Designing a Minibinder Against a Zinc-Dependent Hydrolase: Worked Problems

The surface in question is a patch of target strand flanked by loops. One target strand offers its backbone for pairing and carries an aromatic ring. Beside it lie a greasy strand position, a lysine and a loop rich in acidic residues. The target is a Zn-dependent hydrolase from Candidatus Saccharibacteria, and the binder is a single small chain. Every structure and every binding effect described here is a computational prediction, not a measurement.

Target sequence: MFDIEYKGANTVIISTRNSSLVVNPKLSEYGLKDTIIKDGIELATSGRFLTDDDNFKLSISYPGSYEVSGFSINGFSTSTKEGDDSVIYSINIEDVKIGIVGGVDKELSDDQLESLGVLDILILPVGGGDGLGATAAAMTARKSDANVIIPTNYADSDVNYTAEHDDLDLFLKESGLEVERTAKYKVKSGNTMPEKPTVVVLDRR

Starting binder sequence: MDLGLHVREKEDGELELIFEPVKNPDVSEEELEEAEERLLELASKIFKKPVDEAKIRKDENGYVSFKVIEKR

Modelled complex:
């Protein structure tokens, strides 16, 4: 089916058998290597997180609908200013819907959650800085009713954030959800989601 | 501004982009030129190739859209 892995900061890779979608691939400003996949798609919640590397076949950072490489992607503006490029996304792979949050520092509104639709998996920042802090992230996760929550953007000694970020444990405490830790989150055929809402903590790889 | 951007990869590998910059039946020529420039910029960035031409369509209600087909 597909898997999800975490590269640190706001970066995840969503891989199917045939294609890769890299969310927020630019990592060099944090002292990490940009995540570049030849013939992959890069998707960014803000333009500053695009690499614009020629190895990617598409660069997505603008609201709209995109039907490419087996991904069905819908982007919704979160910008309140002209020229701002803050976008959240829903991604459909077969019958599984993934929400991508970024570029916002407040709990998502009911209208924003409605735009994302009914989510199976929600990927969102939890560490503060320019993104959601632990409390706003926990509220967003709860309101979304997603089965799986994948936290990003939390403090990590190998990630040189420009501002102080909260530890992952703050979000885990605020959420109060079941926690699973794994290197990759694998979505098997048959769309098997956990019975209870679960935070899946991915190793930074 | 909420723009209606739709990108689709067709079975033959062609990329289709449709851009609906304004739901307004009576857009000015200046507005159309500005929308076309923005569309070409967005398409070039998204497709990672220069895109220099778009087709303008106007539906029966006067709403305008732009269409770009990028051949592989």
């Amino acid at each position: 089916m597909f898997d999800i892995e975490y590269k640190g900061a706001n970066t995840v890779i969503i891989s199917t058998r045939n294609s890769s979608l890299v969310v927020n691939p630019k990592l060099s400003e944090y002292g990490l290597k940009d995540t570049i996949i030849k013939d992959g798609i890069e998707l960014a919640t803000s333009g500053r997180f695009l690499t614009d590397d020629d190895n990617f076949k598409l660069s997505i950072s603008y609201p709209g609908s995109y039907e490419v490489s087996g991904f069905s992607i819908n982007g919704f503006s979160t910008s309140t200013k002209e020229g701002d490029d803050s976008v959240i996304y829903s991604i459909n792979i077969e019958d599984v819907k993934i929400g991508i949050v970024g570029g916002v520092d407040k709990e998502l509104s009911d209208d924003q959650l409605e735009s994302l639709g009914v989510l199976d998996i929600l990927i969102l920042p939890v560490g503060g800085g320019d993104g959601l802090g632990a409390t706003a992230a926990a509220m967003t996760a709860r309101k979304s009713d997603a089965n799986v929550i994948i936290p990003t953007n939390y403090a990590d000694s190998d990630v040189n954030y420009t501002a102080e970020h909260d530890d992952l444990d703050l979000f885990l405490k605020e959420s109060g959800l079941e926690v699973e830790r794994t290197a990759k989150y694998k979505v098997k055929s048959g769309n098997t989601m956990p019975e209870k809402p679960t935070v899946v903590v991915l190793d930074r790889r | 501004m909420d723009l209606g951007l739709h990108v689709r990869e067709k079975e033959d590998g062609e990329l289709e982009l449709i851009f609906e910059p304004v739901k307004n039946p009576d857009v000015s020529e200046e507005e159309l030129e500005e929308a076309e420039e923005r569309l070409l910029e967005l398409a070039s960035k998204i497709f990672k190739k220069p895109v220099d031409e778009a087709k303008i369509r106007k539906d029966e209600n006067g709403y305008v859209s732009f269409k770009v087909i990028e051949k592989r």

In the starting model, the binder's first strand lies along target residues 64 to 68. Binder V7 pairs backbone to backbone with target S65 and E67, and binder L5 and E9 extend that pairing. Binder L5 also rests against target Y62 and Y66. From the binder's first helix, R38 and L42 lean on target Y62, while I46 pairs through its backbone with target S59. Just past the helix, binder K48 reaches the acidic loop. Each design below changes the working design, meaning the best one so far.

1. Problem: Is this binder predicted to be a worse binder after V7→A/S28→T/F47→L than the starting design is?
Solution: No, it is predicted to bind better, by a plain margin, so all three replacements are carried forward. On the first strand, A7 keeps the backbone pairing with target S65 and E67 and the contact with Y66 that V7 had. T28, in a loop, has no steady target contact, as before, and L47, on the helix, still only grazes K57 and L58. The gains are elsewhere: binder K48 now forms a salt bridge with target E42, L3 a backbone hydrogen bond to Y62, and L15 a contact with L58. Binder R8 lets go of E67. The new attraction between opposite charges at K48 may help, but the three replacements are not separated.

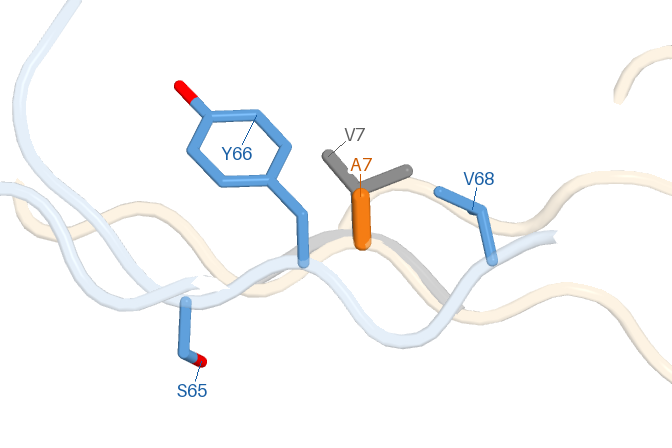
V7→A near target S65, Y66 and V68, with the old side chain gray, the new one orange and the target's residues blue. Dashes in these pictures mark polar contacts in a single prediction; the discussion ignores those that don't recur across predictions.

2. Problem: Determine whether the L3→I/H6→I/A7→I/E9→F variant is predicted to retain, exceed or fall short of the binding of the working design.
Solution: It falls far short in the prediction, and the working design stands. All four positions lie on the binder's first strand. Before the change, L3 and A7 bond through their backbones to the target strand region, H6 hydrogen-bonds to S65, and E9 pairs with E67, touches V68, bonds to the backbone of S69 and forms a salt bridge with K57. The variant's model is too uncertain for its new contacts to be read. One likely problem is that phenylalanine has no charge with which to answer target K57.

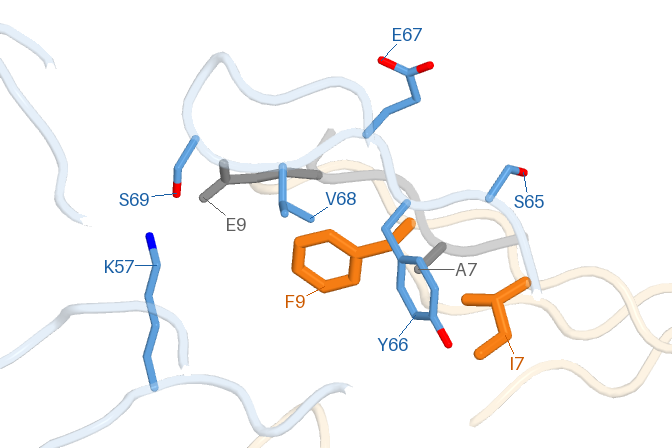
E9→F and A7→I laid onto the earlier design's pose, near target K57, S65, Y66, E67, V68 and S69.

3. Problem: If D2→W/L3→R were made, would predicted binding to the target suffer?
Solution: Yes, it would be expected to suffer badly, so neither replacement is kept. Both residues sit at the start of the binder, where D2 brushes target Y62 and L3 makes a backbone hydrogen bond to the same residue. No trustworthy arrangement emerges for W2 or R3. Both newcomers are much bulkier, which may be hard to fit here, but the contacts cannot show which one matters.

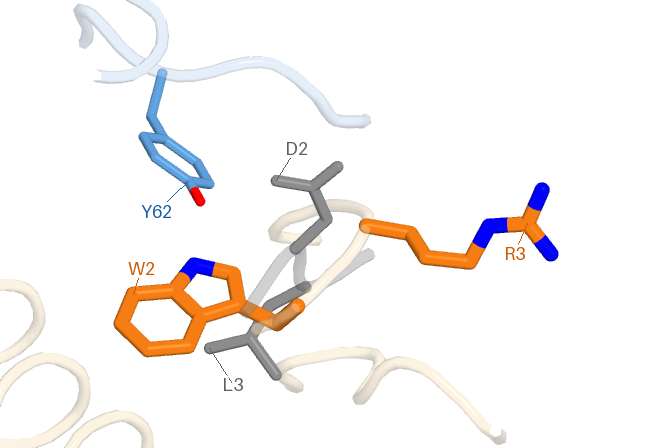
D2→W and L3→R near target Y62.

4. Problem: Before I put H6→R/L15→I on the order sheet, tell me: is it predicted to hurt binding to the target?
Solution: No, it is predicted to help, plainly, and both replacements join the working design. On the first strand, H6 had a hydrogen bond to target S65, whereas R6 merely grazes it. On the second strand, I15 touches L58 just as L15 did. Nearby, binder E9 adds a hydrogen bond to S69, and K48 exchanges its hydrogen bond to S59 for one to the backbone of T51. The extra polar contact at E9 may offset what position 6 gives up, though the contacts do not settle it.

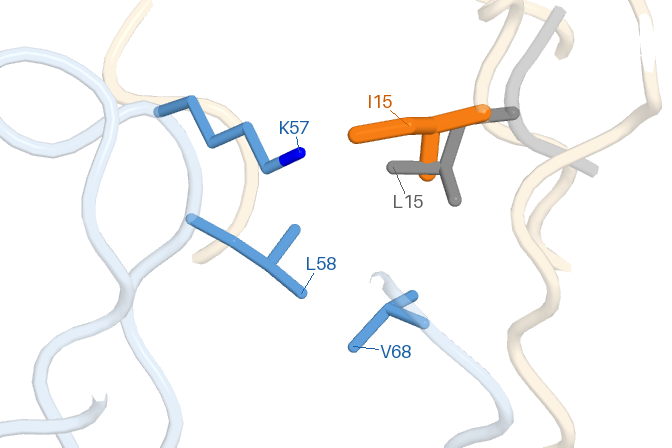
L15→I near target K57, L58 and V68.

5. Problem: What verdict would you give E9→D/L42→F/I46→A for binding the target, as predicted?
Solution: Unfavourable; predicted binding goes down a long way, and the working design is unchanged. D9 keeps the salt bridge with target K57, the backbone pairing with E67 and the bond to the backbone of S69, but loses the hydrogen bond to the S69 side chain. On the helix, F42 still rests on Y62, as L42 did. A46 keeps the backbone pairing with S59 but no longer touches L58. A few contacts appear elsewhere, including one from binder R72 to the backbone of D54. Alanine's small size probably costs greasy contact with L58, yet the replacements came together and share the blame.

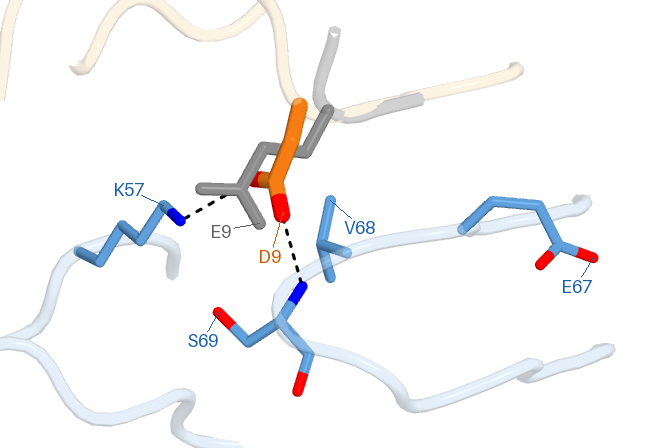
E9→D near target K57, E67, V68 and S69.

6. Problem: May I ask you to tell me whether the A7→L/K48→V variant is predicted to bind the target less or more avidly than the working design?
Solution: Far less avidly, according to the model, so A7 and K48 stay. L7 keeps the strand pairing and the contact with target Y66, and adds one with L58. In the loop after the helix, K48 had a salt bridge with E42 and hydrogen bonds to the backbones of T51 and D53; V48 keeps only packing, against D54, L58 and S59. Binder K45 picks up a salt bridge with D52, while I46 loses L58. Valine's lack of charge beside an acidic loop is the likelier weakness, although A7→L is not cleared.

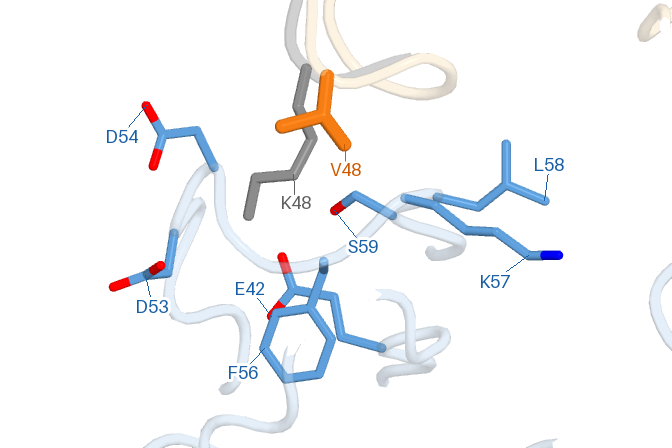
K48→V near target E42, D53, D54, F56, K57, L58 and S59.

7. Problem: Is this binder predicted to be a worse binder after L3→P/R6→M/I46→F/K48→I than the working design is?
Solution: Yes, it is predicted to bind much worse, and none of the four is adopted. The working design has a backbone bond from L3 to target Y62, a glancing touch from R6 on S65, contact and backbone pairing from I46 at L58 and S59, and the charged and polar grip of K48 on E42, T51 and D53. The variant's placement is too doubtful to say what replaces them. Isoleucine at 48 cannot offer a charge to E42, which is one plausible cause among several.

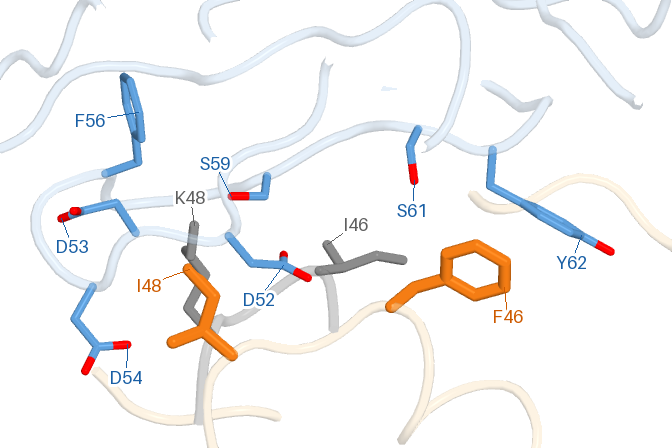
K48→I and I46→F near target D52, D53, D54, F56, S59, S61 and Y62.

8. Problem: Determine whether the R6→G/R38→S variant is predicted to retain, exceed or fall short of the binding of the working design.
Solution: It is expected to fall far short, and both arginines remain. On the first strand, R6 only skims target S65, and G6 skims S65 and Y66. On the helix, R38 brushes Y62, while S38 touches nothing steadily. The visible losses are at neighbours: binder I46 loses its backbone pairing with S59, and K48 loses its salt bridge with E42 and its bond to the backbone of T51. Binder K45 gains a salt bridge with D52. The direct contacts of the replaced residues are too slight to explain so large a drop.

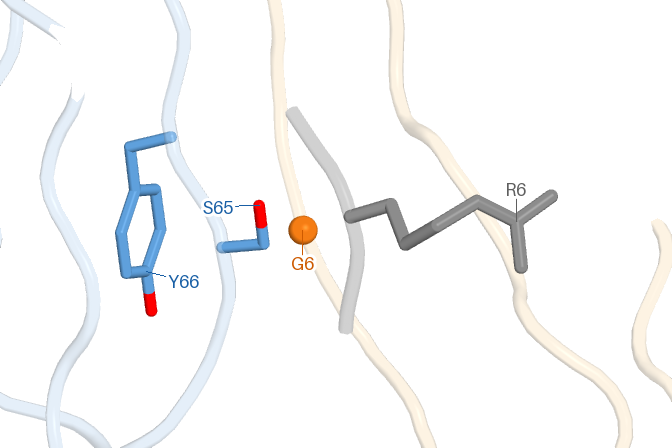
R6→G near target S65 and Y66.

9. Problem: If E9→N/I15→L/K45→R/R72→W were made, would predicted binding to the target suffer?
Solution: Yes, it would suffer heavily in the prediction, and the working design keeps its original residues. N9 holds only the backbone pairing with target E67; the salt bridge with K57, the contact with V68 and the bonds to S69 are gone. L15 touches L58 just as I15 did. On the helix, R45 grazes D52, S59 and S61, where K45 grazed S59 alone. At the tail, R72 lies against K57 despite their like charges, and W72 spreads over K57, L58 and V68. Asparagine is neutral, so losing the attraction to K57 is a reasonable suspect, though not an isolated one.

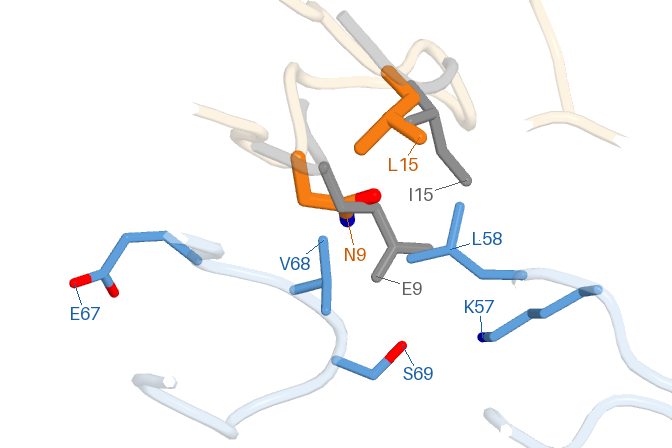
E9→N and I15→L near target K57, L58, E67, V68 and S69.

10. Problem: Before I put D2→E/D26→N/K45→R on the order sheet, tell me: is it predicted to hurt binding to the target?
Solution: No, it is essentially neutral in the prediction; with no gain to show, it is not carried forward. E2, near the start of the chain, loses D2's light touch on target Y62. Position 26, in a loop, has no steady contact either way. R45, on the helix, grazes S59 as K45 did, and binder K48 no longer rests on D54. Two of the replacements preserve charge, and all sit at lightly used positions, which fits a flat result.

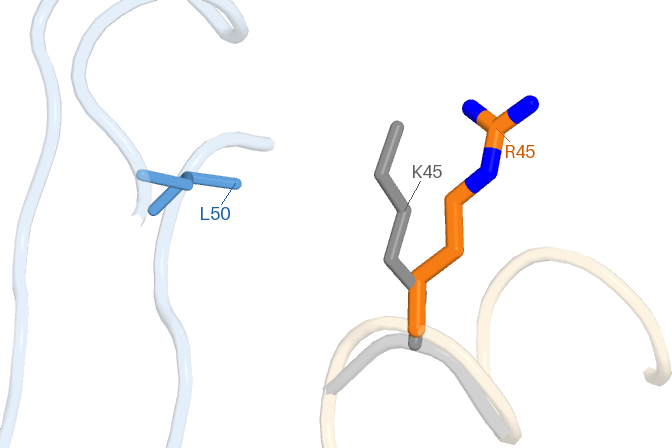
K45→R near target L50.

11. Problem: What verdict would you give K10→L/L39→A/K45→R/I69→V for binding the target, as predicted?
Solution: Favourable; predicted binding goes up plainly, and all four replacements enter the working design. Positions 10, 39 and 69, on the first strand, the helix and the last strand, have no steady target contact before or after. R45 still grazes target S59. The change at the interface is at binder R72, which gains hydrogen bonds to the backbones of D54 and F56. Those polar contacts may contribute, but nothing the replaced residues touch explains the improvement directly.

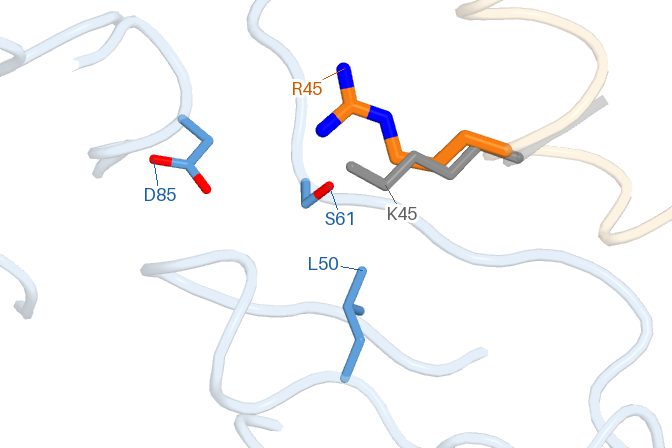
K45→R near target L50, S61 and D85.

12. Problem: May I ask you to tell me whether the A7→V/E9→F/F19→E variant is predicted to bind the target less or more avidly than the working design?
Solution: Much less avidly, by prediction, so the set is dropped. On the first strand, A7 pairs with target S65 and E67, and E9 joins K57, E67, V68 and S69. F19, on the second strand, has no steady target contact. The new model is not dependable enough to read. Valine stood at position 7 in the starting design with the same contacts as alanine, so the uncharged ring facing K57 seems the more suspect interface change; F19→E could also matter away from the target.

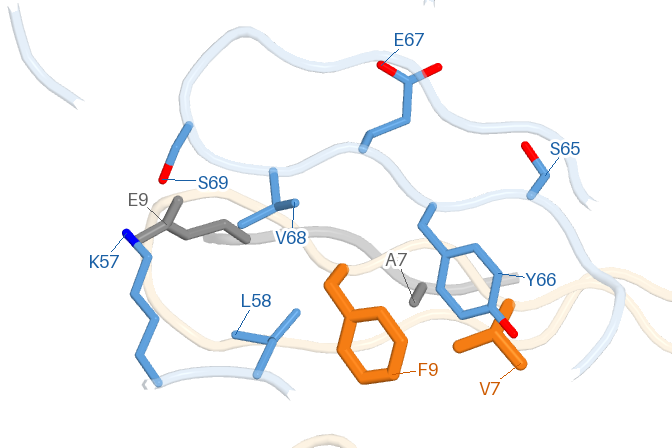
E9→F and A7→V near target K57, L58, S65, Y66, E67, V68 and S69.

13. Problem: Is this binder predicted to be a worse binder after A7→V/E9→F/E36→I/L42→I than the working design is?
Solution: Yes, it is predicted to bind far worse, and nothing is carried over. This time the contacts can be read. V7 keeps everything A7 had, I42 still rests on target Y62, and position 36, on the helix, touches nothing steadily in either form. F9 packs against K57, L58 and V68 but gives up the salt bridge, the pairing with E67 and the bonds to S69. Binder K48 also loses E42 and T51, while R45 gains a salt bridge with D52. Greasy contact seems a poor exchange for the charged and polar contacts of E9.

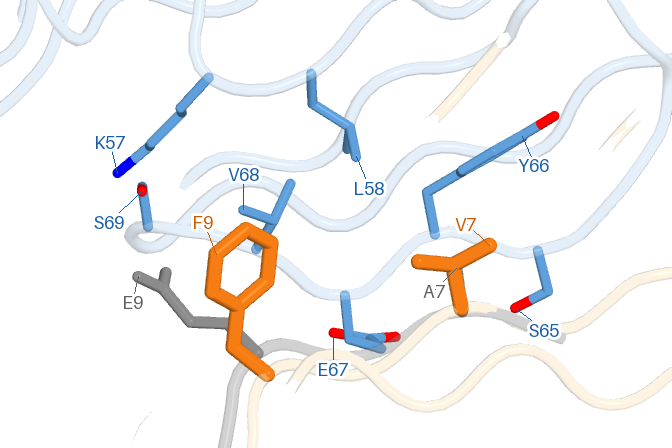
E9→F and A7→V near target K57, L58, S65, Y66, E67, V68 and S69.

14. Problem: Determine whether the L3→V/L5→E/R6→W/L42→F variant is predicted to retain, exceed or fall short of the binding of the working design.
Solution: It falls far short in the prediction, leaving the working design as it was. Binder L5 sits against target Y62 and Y66 and pairs through its backbone with S65; L3 bonds to Y62, R6 grazes S65, and L42 leans on Y62 from the helix. The model gives no reliable new contacts. Glutamate's charge probably suits the greasy, aromatic setting of position 5 poorly, but three other replacements accompany it.

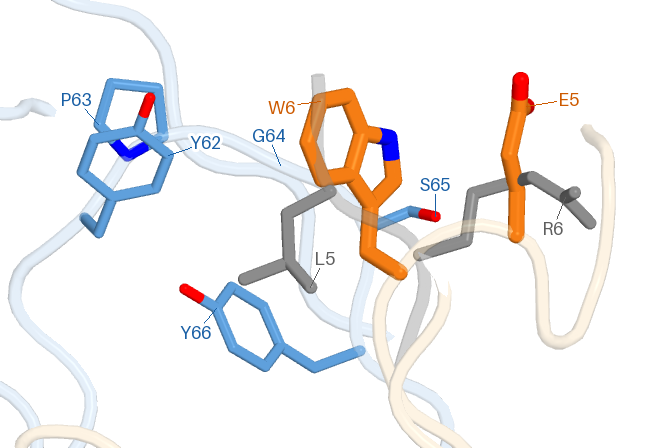
L5→E and R6→W laid onto the earlier design's pose, near target Y62, P63, G64, S65 and Y66.

15. Problem: If A7→N/R8→H/E9→A/K48→H were made, would predicted binding to the target suffer?
Solution: Yes, a large loss is predicted, and the replacements are set aside. The binder shifts on the target. N7 just grazes target S65, without A7's strand pairing, and A9 has no steady contact at all. H8 brushes E67 as R8 did. H48 packs against D52, D54 and L58 and hydrogen-bonds to S59, but the salt bridge with E42 is lost. Binder R72 also drops its bonds to the backbones of D54 and F56. Alanine at 9 has neither charge nor polarity to hold K57 and S69, which may be part of the cause.

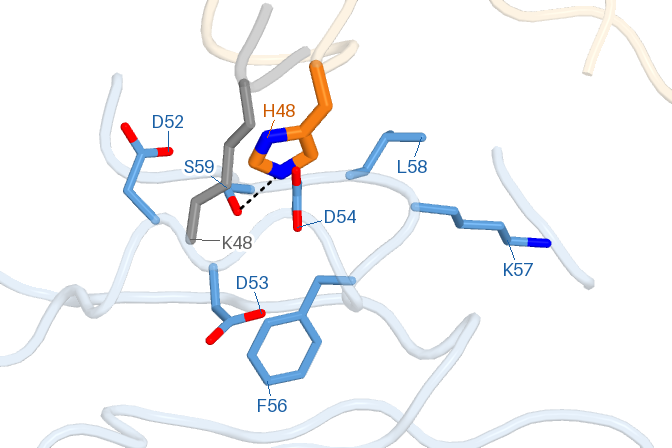
K48→H near target D52, D53, D54, F56, K57, L58 and S59.

16. Problem: Before I put L3→S/L5→Y/R38→M/L42→I on the order sheet, tell me: is it predicted to hurt binding to the target?
Solution: Yes, predicted binding suffers severely, so the working design is retained. S3 grazes target P63 and loses L3's backbone bond to Y62. Y5 keeps all of L5's contacts and adds a hydrogen bond to Y66. On the helix, I42 still rests on Y62, but M38 loses the salt bridge that R38 makes with D84 in the current working design. Methionine has no charge to offer D84, a plausible part of the loss.

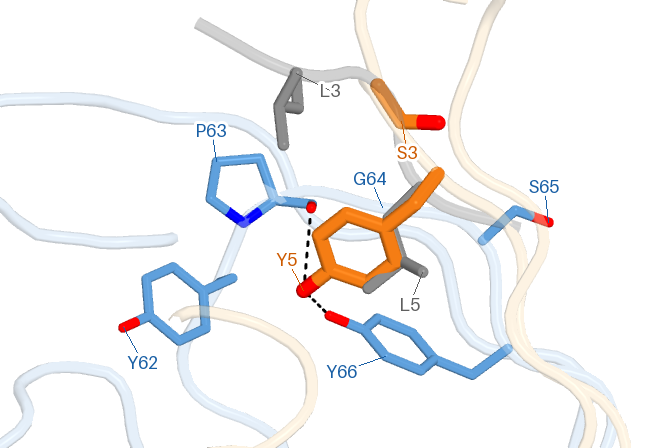
L5→Y and L3→S near target Y62, P63, G64, S65 and Y66.

The best design overall is therefore the one reached with K10→L/L39→A/K45→R/I69→V, on top of the earlier accepted replacements. It is predicted to bind far better than the starting design, and its modelled interface is confident.

Final binder sequence: MDLGLRARELEDGEIELIFEPVKNPDVTEEELEEAEERALELASRILKKPVDEAKIRKDENGYVSFKVVEKR

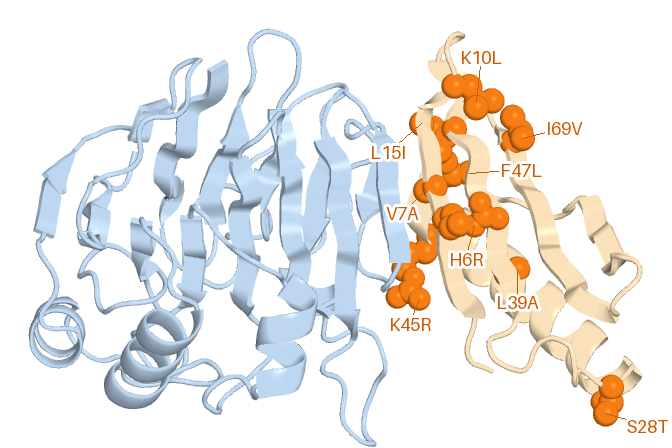
The whole final complex, target pale blue and binder pale orange, with the side chains that differ from the start as orange spheres.

What this target wants from a binder

The predictions favor a first strand that pairs with target residues 65 to 67 and keeps leucine at positions 3 and 5. Every design that changed either leucine fell sharply, even when tyrosine at 5 kept its contacts. Position 7 suits a small side chain: alanine arrived with an improvement, and valine makes the same contacts, while larger or polar residues appeared only in losing designs. Position 9 favors glutamate, which reaches target K57 and S69. Aspartate, asparagine, alanine and phenylalanine all came with large losses, although aspartate kept most of the contacts.

On the helix, isoleucine at 46 supplies greasy contact with target L58, and arginine at 38 can meet D84. Leucine at 42 covers Y62; phenylalanine and isoleucine can do so too, but their designs fell for reasons that remain unresolved. Past the helix, position 48 calls for lysine, whose charge and reach serve E42 and the acidic loop; valine, isoleucine and histidine all accompanied large losses. Arginine at 72 adds bonds to the backbone of that loop.

What to avoid, then, is removing charge at 9 or 48, or putting charge at 5. Positions with little target contact, such as 10, 39, 45 and 69, tolerated the changes accepted here. Since replacements always came in groups, each of these lessons is a leaning of the predictions, not the proven effect of one residue.